# Changing a minibinder against mevalonate kinase, side chain by side chain

The target, mevalonate kinase from Bradymonadales: MMGYVAEGRGRGKLILFGEHAVVHGYAAVACGLPLGAVACVRHGRSESFRVDHPAGSFEAEGKVLEAARGIVARFGLQLEELDGFVRLEVPVGAGMGSSAALAVALARAAQKLSGRKDAQTVEEAVSFAEGLFHGRASGIDQSAALGGGVFAFRRDAAGGPPTLESVRTPTLRLVVAQVAPSASTAEMVAGVSALAERRRSTAAVFEAIGQVAAEGREALEAGDLSAAGELMNVNQGLLAALGVSIPAIDEACHLAREAGALGVKLTGAGGGGCVVALGPDEATTRAIREGWEVRGWPVYTFTLES

The starting design, a 77-residue minibinder: MARRRVKLSKAQLLFEVEFMIENSDEHAEAVSKFAKEHGLDDIPLEELLEKNPEFRKFALEQLREYNGGKIDFEYEE

Backbone model:
């Protein structure tokens, strides 16, 4: 244990199908990315716990420091007696689950360093940190950060644990662009709720999104990426009908389809943020990335292995 | 409770604001509203924090509130 460096990893996330309708009880399909956050800790004299961000490295402060202290304490450790850092591998503030990834990474590193194998303690430490970050734990982000691959997610109507089901897929090639600053999730959800109160036909849109998510899951399980891509495009149209698309999202979707994407849609709450495209092969995936980079958007490529 | 003063580098200020926006709807809404009211909502966050002292001052106050008022954040040029 002494001198041993323990490494933990947490995953970023994307939502592939079912945004907004998931708030209304329908299933969503999401994934844990192969990247997110890496934490490394060892016993030693602590001078500081550091954050490695793409813009630079610095000492953790504020809620991140408080979370780090509380996380390691749950494994019988004291942060002041550890040398350590966390490195972020996905953009912060872009709806890709960086804070959940950070919490999972550190909890797993602490678990390894302490020698404890209790998975429930990791989940409890992550729930503590997520609560500290925003006053409640995020179900989809936490699930993605803890587990790899694609999964179906349904909220519990009574506020209990979500229902999670693994979704078997072939290899997925995903391209993500941040096409505008992220909008407040609460504002976007409130806007959709207000629309639903004014226009009863909105319920049919939620139901259609739920069916698209179910059919998209089936397409992925069948290895039918052409069908999955078509359903991503249908989902985008339905999300636009809810008023959560914007011109930058629409332009990004048009460009990806022109470049040969199988499907493309906003990912997350909409109103800004990120767009995700499904590529049929590496060459097309590169063409999508290049076309988006011409617009000056930050672009990321992920391969989810089967 | 004794308050702390923390000087934030450019990279740390960006991270702290991004992290706050990702995790707090209240503060994300406040930052968005401030930007819209001042005609800044089409400018990237990093540029605003670096080059607009009024926006930066507002963001630092939001960070103080987000952290419970216990830390006075200052920008380290």
């Amino acid at each position: 244990m002494m001198g041993y460096v323990a490494e933990g990893r947490g995953r970023g996330k994307l939502i592939l199908f079912g945004e907004h309708a998931v708030v209304h009880g329908y299933a969503a399909v999401a994934c844990g990315l192969p990247l997110g956050a890496v934490a490394c800790v060892r016993h030693g004299r602590s001078e500081s716990f550091r954050v490695d961000h793409p813009a630079g490295s610095f000492e953790a402060e504020g809620k991140v420091l408080e979370a780090a202290r509380g996380i390691v304490a749950r494994f019988g450790l004291q942060l002041e007696e550890l040398d350590g850092f966390v490195r972020l591998e996905v953009p912060v503030g872009a709806g890709m689950g960086s804070s959940a990834a950070l919490a999972v990474a550190l909890a797993r590193a602490a678990q390894k360093l302490s020698g404890r194998k209790d998975a429930q303690t990791v989940e409890e430490a992550v729930s503590f940190a997520e609560g500290l970050f925003h006053g409640r734990a995020s179900g989809i982000d936490q699930s993605a950060a803890l587990g790899g691959g694609v999964f179906a997610f349904r909220r519990d109507a009574a506020g209990g644990p979500p229902t999670l089901e693994s979704v078997r897929t072939p290899t997925l090639r995903l391209v993500v662009a941040q096409v505008a600053p992220s909008a407040s999730t609460a504002e976007m959800v409130a806007g959709v709720s207000a629309l639903a109160e004014r226009r009863r036909s909105t319920a049919a849109v939620f139901e259609a999104i739920g069916q698209v998510a179910a059919e998209g899951r089936e397409a992925l399980e069948a290895g039918d990426l052409s069908a999955a891509g078509e359903l991503m495009n249908v989902n985008q149209g339905l999300l636009a009908a809810l008023g959560v698309s914007i011109p930058a999202i629409d332009e990004a979707c048009h460009l990806a389809r022109e470049a040969g994407a199988l499907g493309v849609k906003l990912t997350g709450a909409g109103g800004g943020g990120c767009v995700v495209a499904l590529g049929p092969d590496e060459a097309t995936t590169r063409a999508i990335r290049e076309g988006w980079e011409v617009r000056g958007w930050p672009v990321y490529t992920f391969t989810l292995e089967s | 409770m004794a308050r702390r003063r923390v000087k934030l580098s450019k990279a740390q200020l960006l991270f702290e604001v991004e992290f706050m926006i990702e995790n707090s709807d209240e503060h994300a809404e406040a930052v968005s509203k401030f930007a819209k009211e001042h005609g800044l909502d089409d400018i990237p966050l990093e540029e605003l924090l670096e080059k607009n002292p009024e926006f930066r001052k507002f963001a630092l106050e939001q960070l103080r509130e987000y952290n419970g008022g216990k830390i006075d954040f200052e920008y380290e040029e």

The site has a hydrophobic patch formed by the target's V51, F58, V64, L88 and V92, next to a polar spot at G93, S98 and S99. The binder's first helix covers both. Its opening strand meets target E61, its second helix runs past target S184 and E187, and its fourth reaches target K63.

All structures and binding outcomes here are computed predictions, and none comes from an experiment. Each trial alters the incumbent, the best design so far.

## Trial 1: E to H at position 16

What does histidine do in place of this first-helix glutamate?

Result: The change is predicted to strengthen binding, and it is kept. Binder E16 only grazes target E61, whereas H16 rests against it. Removing a negative charge beside an acidic residue plausibly allows the closer fit.

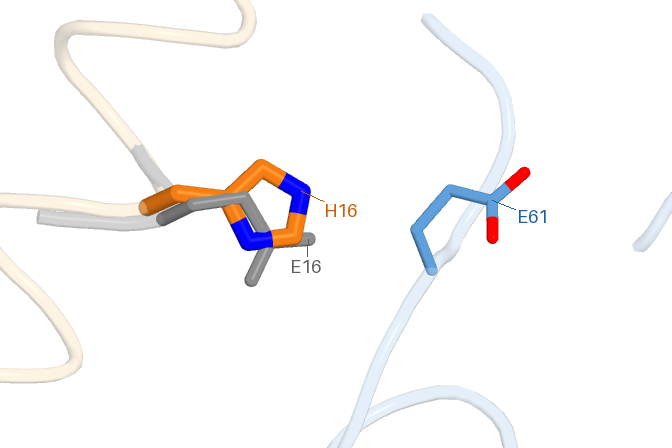
E to H at position 16, with the old side chain gray, the new one orange and target E61 blue. Only one of the repeated predictions is pictured each time, with dashes for its possible hydrogen bonds; the description keeps to bonds found in a majority of the models.

## Trial 2: N to T at position 67

Can threonine stand in for asparagine in the fourth helix?

Result: The design is far less likely to bind, by the model, so N67 stays. Binder N67 lies against target G62 and hydrogen-bonds to the backbone of K63, while threonine hardly reaches either. Its shorter, branched side chain probably cannot place a hydrogen-bond donor where the amide does.

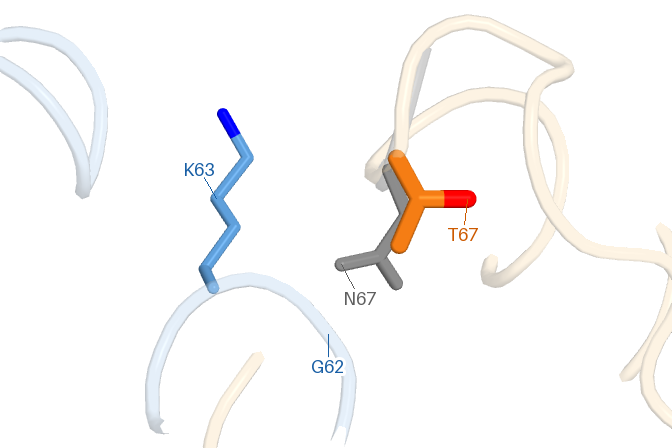
N to T at position 67, with target G62 and K63.

## Trial 3: F to Y at position 15

What follows from adding a hydroxyl to this first-helix ring?

Result: The modelled interface deteriorates sharply, and the incumbent stands. Binder F15 nestles among target V51, H53, F58, V64, L88 and V92. Tyrosine loses touch with H53, V64 and L88, suggesting that this largely greasy pocket has no comfortable place for a hydroxyl.

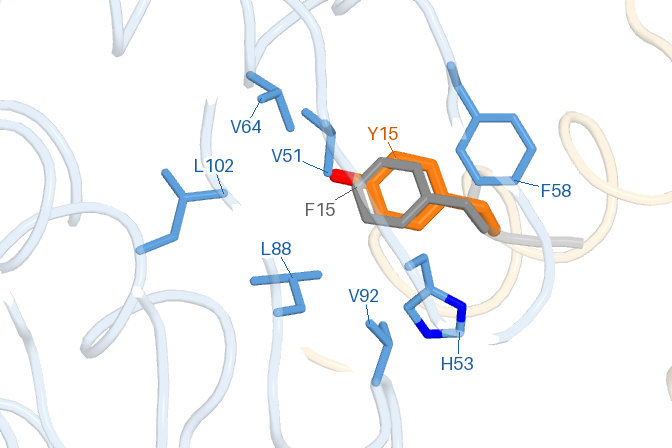
F to Y at position 15, among target V51, H53, F58, V64, L88 and V92.

## Trial 4: A to S at position 28, K to R at position 36

How do two conservative changes in the second helix fare together?

Result: By the model, the design is more likely to bind, and both changes carry forward. Binder S28 skims target S184, as alanine did. R36 forms a salt bridge with target E187, where lysine had no lasting contact. Elsewhere, binder E22 gains a hydrogen bond to the backbone of target S99, and binder D25 loses one to target S184. The salt bridge is an appealing explanation, but neither change is tested alone.

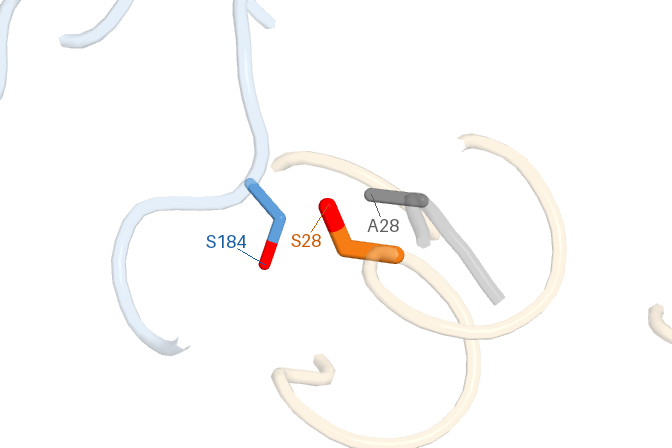
A to S at position 28, with target S184.

## Trial 5: S to D at position 32

Does aspartate suit this second-helix position?

Result: It is predicted to weaken binding greatly and is dropped. Binder S32 only brushes target S184 and E187. Aspartate hydrogen-bonds to the S184 backbone but brings its negative charge near E187, and binder F15 and E18 lose their contacts with target H53. Repulsion may cost more than the new bond returns.

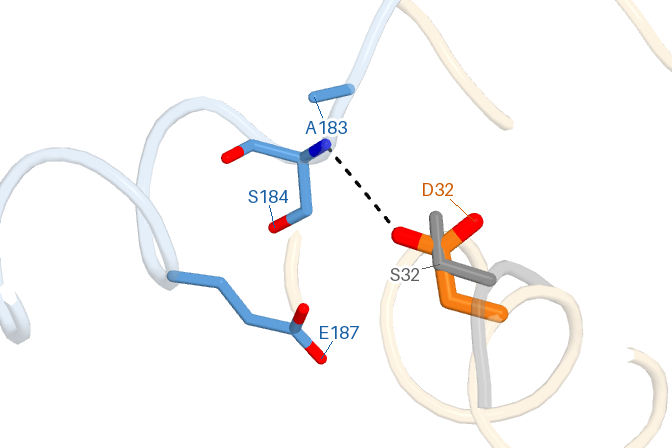
S to D at position 32, with target A183, S184 and E187.

## Trial 6: R to K at position 4

Does it matter which positive side chain the opening strand carries?

Result: The modelled interface improves, and K4 joins the incumbent. Both arginine and lysine form a salt bridge with target E61, so the contacts do not explain the gain.

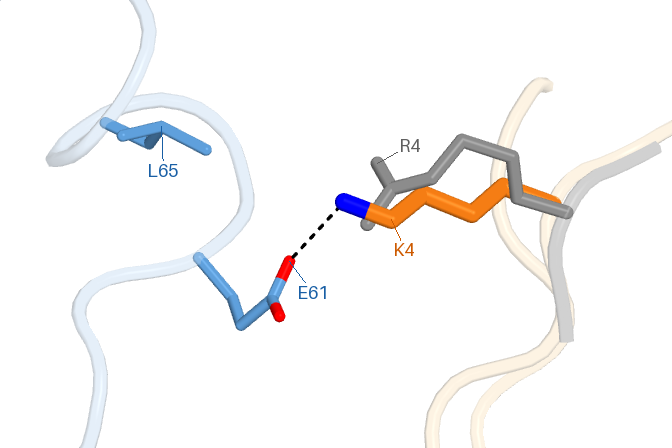
R to K at position 4, with target E61 and L65.

## Trial 7: E to M at position 29, E to I at position 65

What if glutamates in the second and fourth helices turn hydrophobic?

Result: Predicted binding is about the same, and neither change is kept. Binder M29 removes a like-charge pairing with target E187 and lies against both A186 and E187. Binder S28 and S32 gain hydrogen bonds to target S184 and E187, respectively, while binder position 65 has no stable contact either way. These apparent gains bring no net advantage.

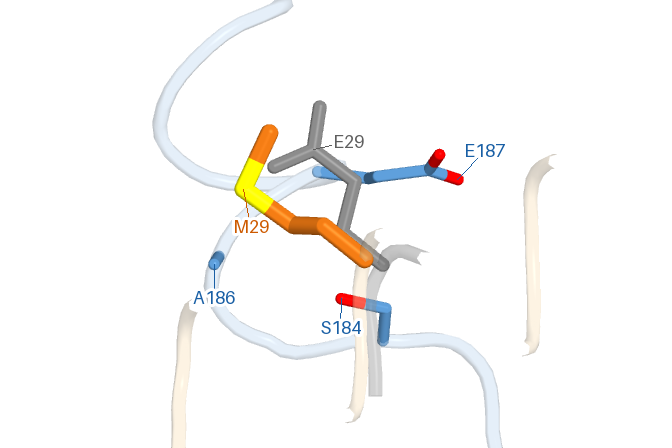
E to M at position 29, with target S184, A186 and E187.

## Trial 8: E to Y at position 22, S to Y at position 28

How does the site respond to tyrosines in the first and second helices?

Result: Binding becomes much less likely, by the model, and both are discarded. In the incumbent, binder E22 hydrogen-bonds to the backbone of target G93, S98 and S99 and to the S98 side chain, while binder S28 sits against target S184. The variant cannot be placed reliably. Lost hydrogen bonds, added bulk or both could be responsible.

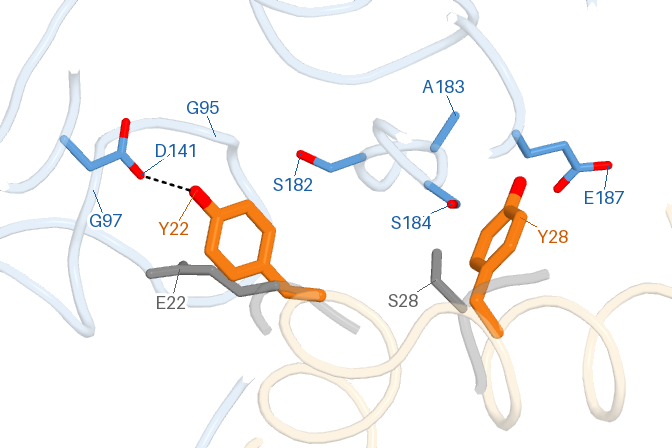
E to Y at position 22 and S to Y at position 28, with target residues including G95, G97, S184 and E187.

## Trial 9: D to S at position 41

What happens when a binder loop gives up a negative charge?

Result: The modelled interface holds about level, and D41 remains. Aspartate makes marginal contact with target P181, and serine has no consistent partner, as fits a peripheral position. Binder E18 also loses its hydrogen bond to target H53, with little apparent cost.

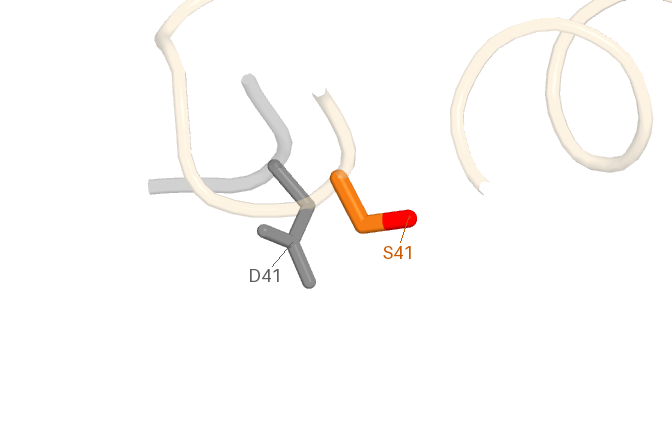
D to S at position 41, with no target residue near enough to draw.

## Trial 10: A to L at position 11

What does a larger hydrophobic side chain do here in the first helix?

Result: Leucine is predicted to weaken binding substantially, so alanine stays. Binder A11 fits against target A55 and F58, but leucine keeps only A55. Hydrogen bonds from binder E18 to target H53 and from binder E22 to the target S99 backbone also disappear. The extra bulk may nudge the helix out of place.

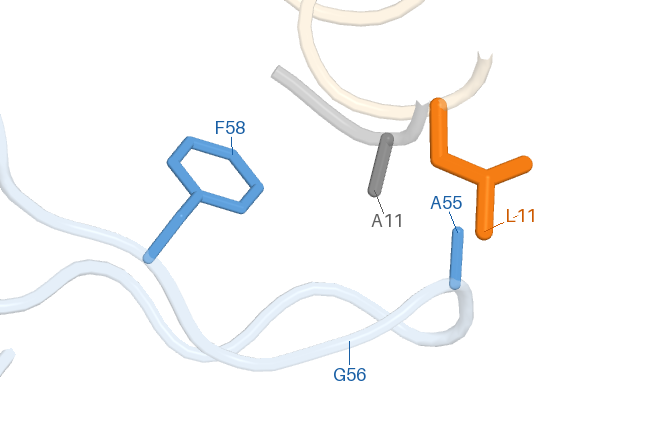
A to L at position 11, with target A55, G56 and F58.

## Trial 11: Y to E at position 66

Can an acid take the place of this fourth-helix aromatic?

Result: The model makes this design far less likely to bind, and Y66 is retained. Binder Y66 leans on target K63, bonds to it through its own backbone, and hydrogen-bonds to the backbone of target F133. Glutamate still touches K63 but loses both bonds. A charge opposite to the lysine's seems a poor substitute for tyrosine's shape and reach.

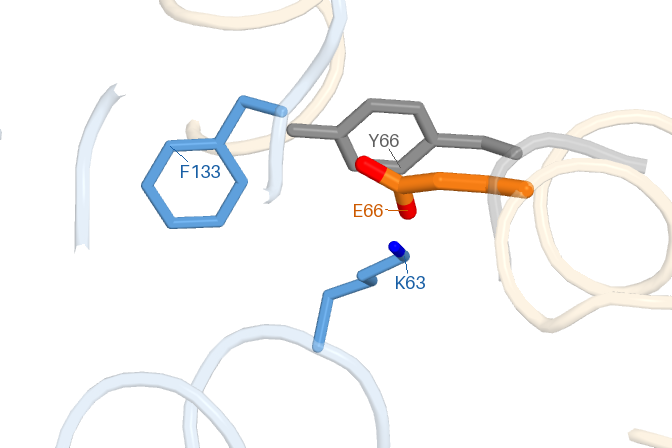
Y to E at position 66, with target K63 and F133.

## Trial 12: A to R at position 35

What comes of another arginine in the second helix?

Result: There is little difference in predicted binding, and the incumbent is unchanged. Binder R35 reaches target P181, where alanine had no regular contact. Binder E29 gains contact with target A186 and eases away from the charge of E187, but binder F19 loses target V92. These effects may cancel.

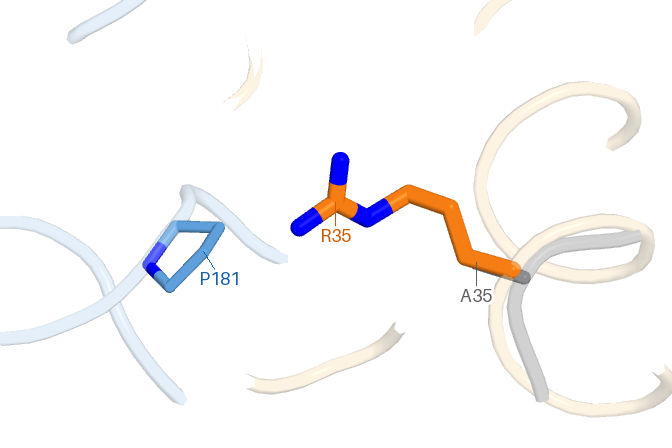
A to R at position 35, with target P181.

## Trial 13: V to N at position 6, F to A at position 15

How does a polar strand residue combine with a smaller first-helix side chain?

Result: The modelled interface deteriorates severely, and the pair is set aside. The incumbent's V6 rests on target E61 and its F15 fills the hydrophobic pocket, but the variant has no dependable placement. Emptying the pocket is a likely cause, given the sensitivity seen in trial 3, though N6 may contribute.

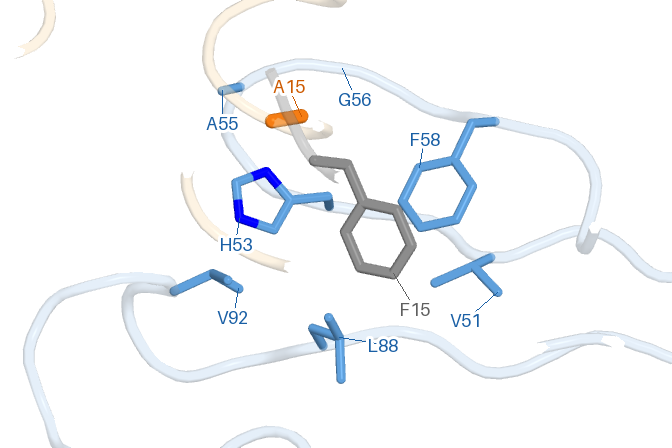
F to A at position 15, with target residues including V51, H53, F58, L88 and V92.

## Trial 14: Q to Y at position 12, E to L at position 22

What if two polar first-helix residues become more hydrophobic?

Result: Together they are predicted to weaken binding markedly, and neither is adopted. Binder Q12 contacts target F58 and hydrogen-bonds to the E59 backbone, while binder E22 occupies the polar spot. The variant's position on the target is uncertain. Leucine cannot make glutamate's side-chain hydrogen bonds, but its effect cannot be separated from that of Y12.

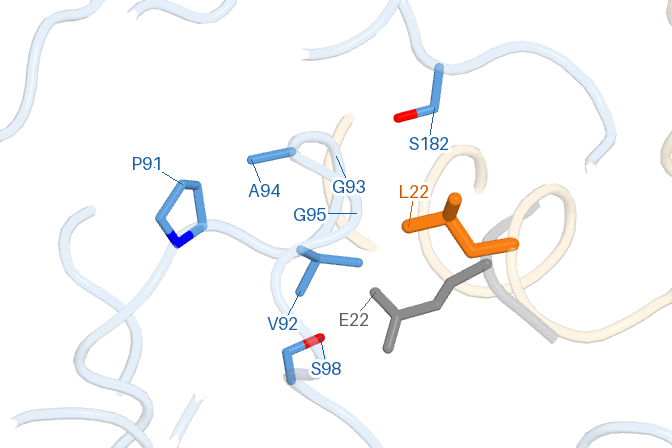
E to L at position 22, with target residues including V92, G93, A94 and S98.

## Trial 15: E to M at position 29, Y to Q at position 66

How does the second-helix methionine fare alongside a fourth-helix glutamine?

Result: This design is less likely to bind, by the model, and the incumbent holds. Binder M29 again lies against target A186 and E187. Binder Q66 touches target K63 but lacks tyrosine's hydrogen bonds to K63 and F133. Trials 7 and 11 point to the missing tyrosine as the likelier cause, without proving it.

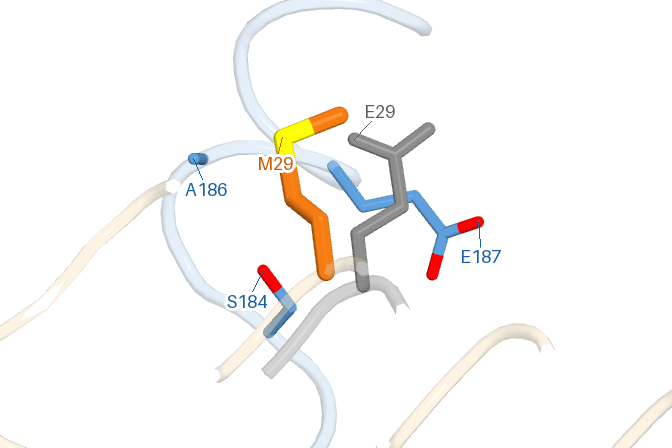
E to M at position 29, beside target S184, A186 and E187.

## Trial 16: K to R at position 33

Does arginine differ from lysine at this second-helix position?

Result: Predicted binding is essentially unchanged, so K33 stays. Lysine has no persistent target contact and arginine only just reaches target E187, probably too lightly to matter.

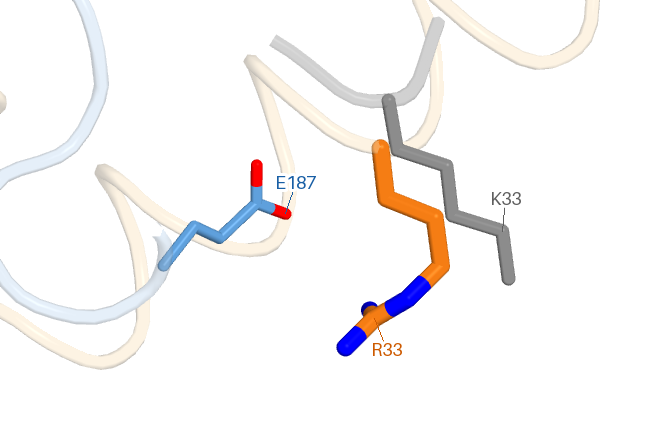
K to R at position 33, with target E187.

## The final design

The best design overall is the incumbent from trial 6: MARKRVKLSKAQLLFHVEFMIENSDEHSEAVSKFAREHGLDDIPLEELLEKNPEFRKFALEQLREYNGGKIDFEYEE

It carries R to K at position 4, E to H at position 16, A to S at position 28 and K to R at position 36. By the model, it is far more likely to bind than the starting design, and its interface is predicted with confidence.

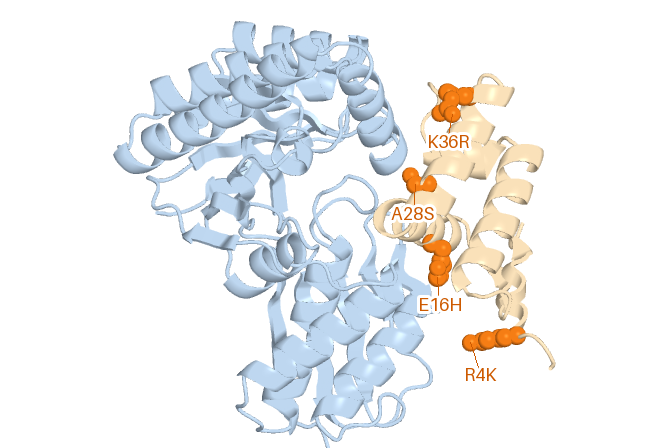
The final complex, with the target pale blue, the binder pale orange and side chains that differ from the start as orange spheres.

## What this target wants from a binder

The predictions favor a first helix with phenylalanine at position 15 in the hydrophobic pocket and a small residue at 11 against target A55 and F58. Glutamate at 22 appears to anchor the polar spot, although it is only ever replaced alongside another change. Binder F19 and N23 add hydrophobic and polar contacts, but neither is varied.

In the fourth helix, the predictions favor tyrosine at 66 and asparagine at 67, which hydrogen-bond to the target backbone at F133 and K63. Near target E61 they favor lysine at 4 and histidine at 16. Near target S184 and E187, they favor serine at 28 and arginine at 36 as a pair.

The changes to avoid, by the model, are a hydroxyl on the ring at 15, leucine's bulk at 11, an acid at 32, and replacements that give up the hydrogen bonds at 22, 66 or 67. Those tried at binder positions 33, 35 and 41, and at 29 and 65 together, make little predicted difference.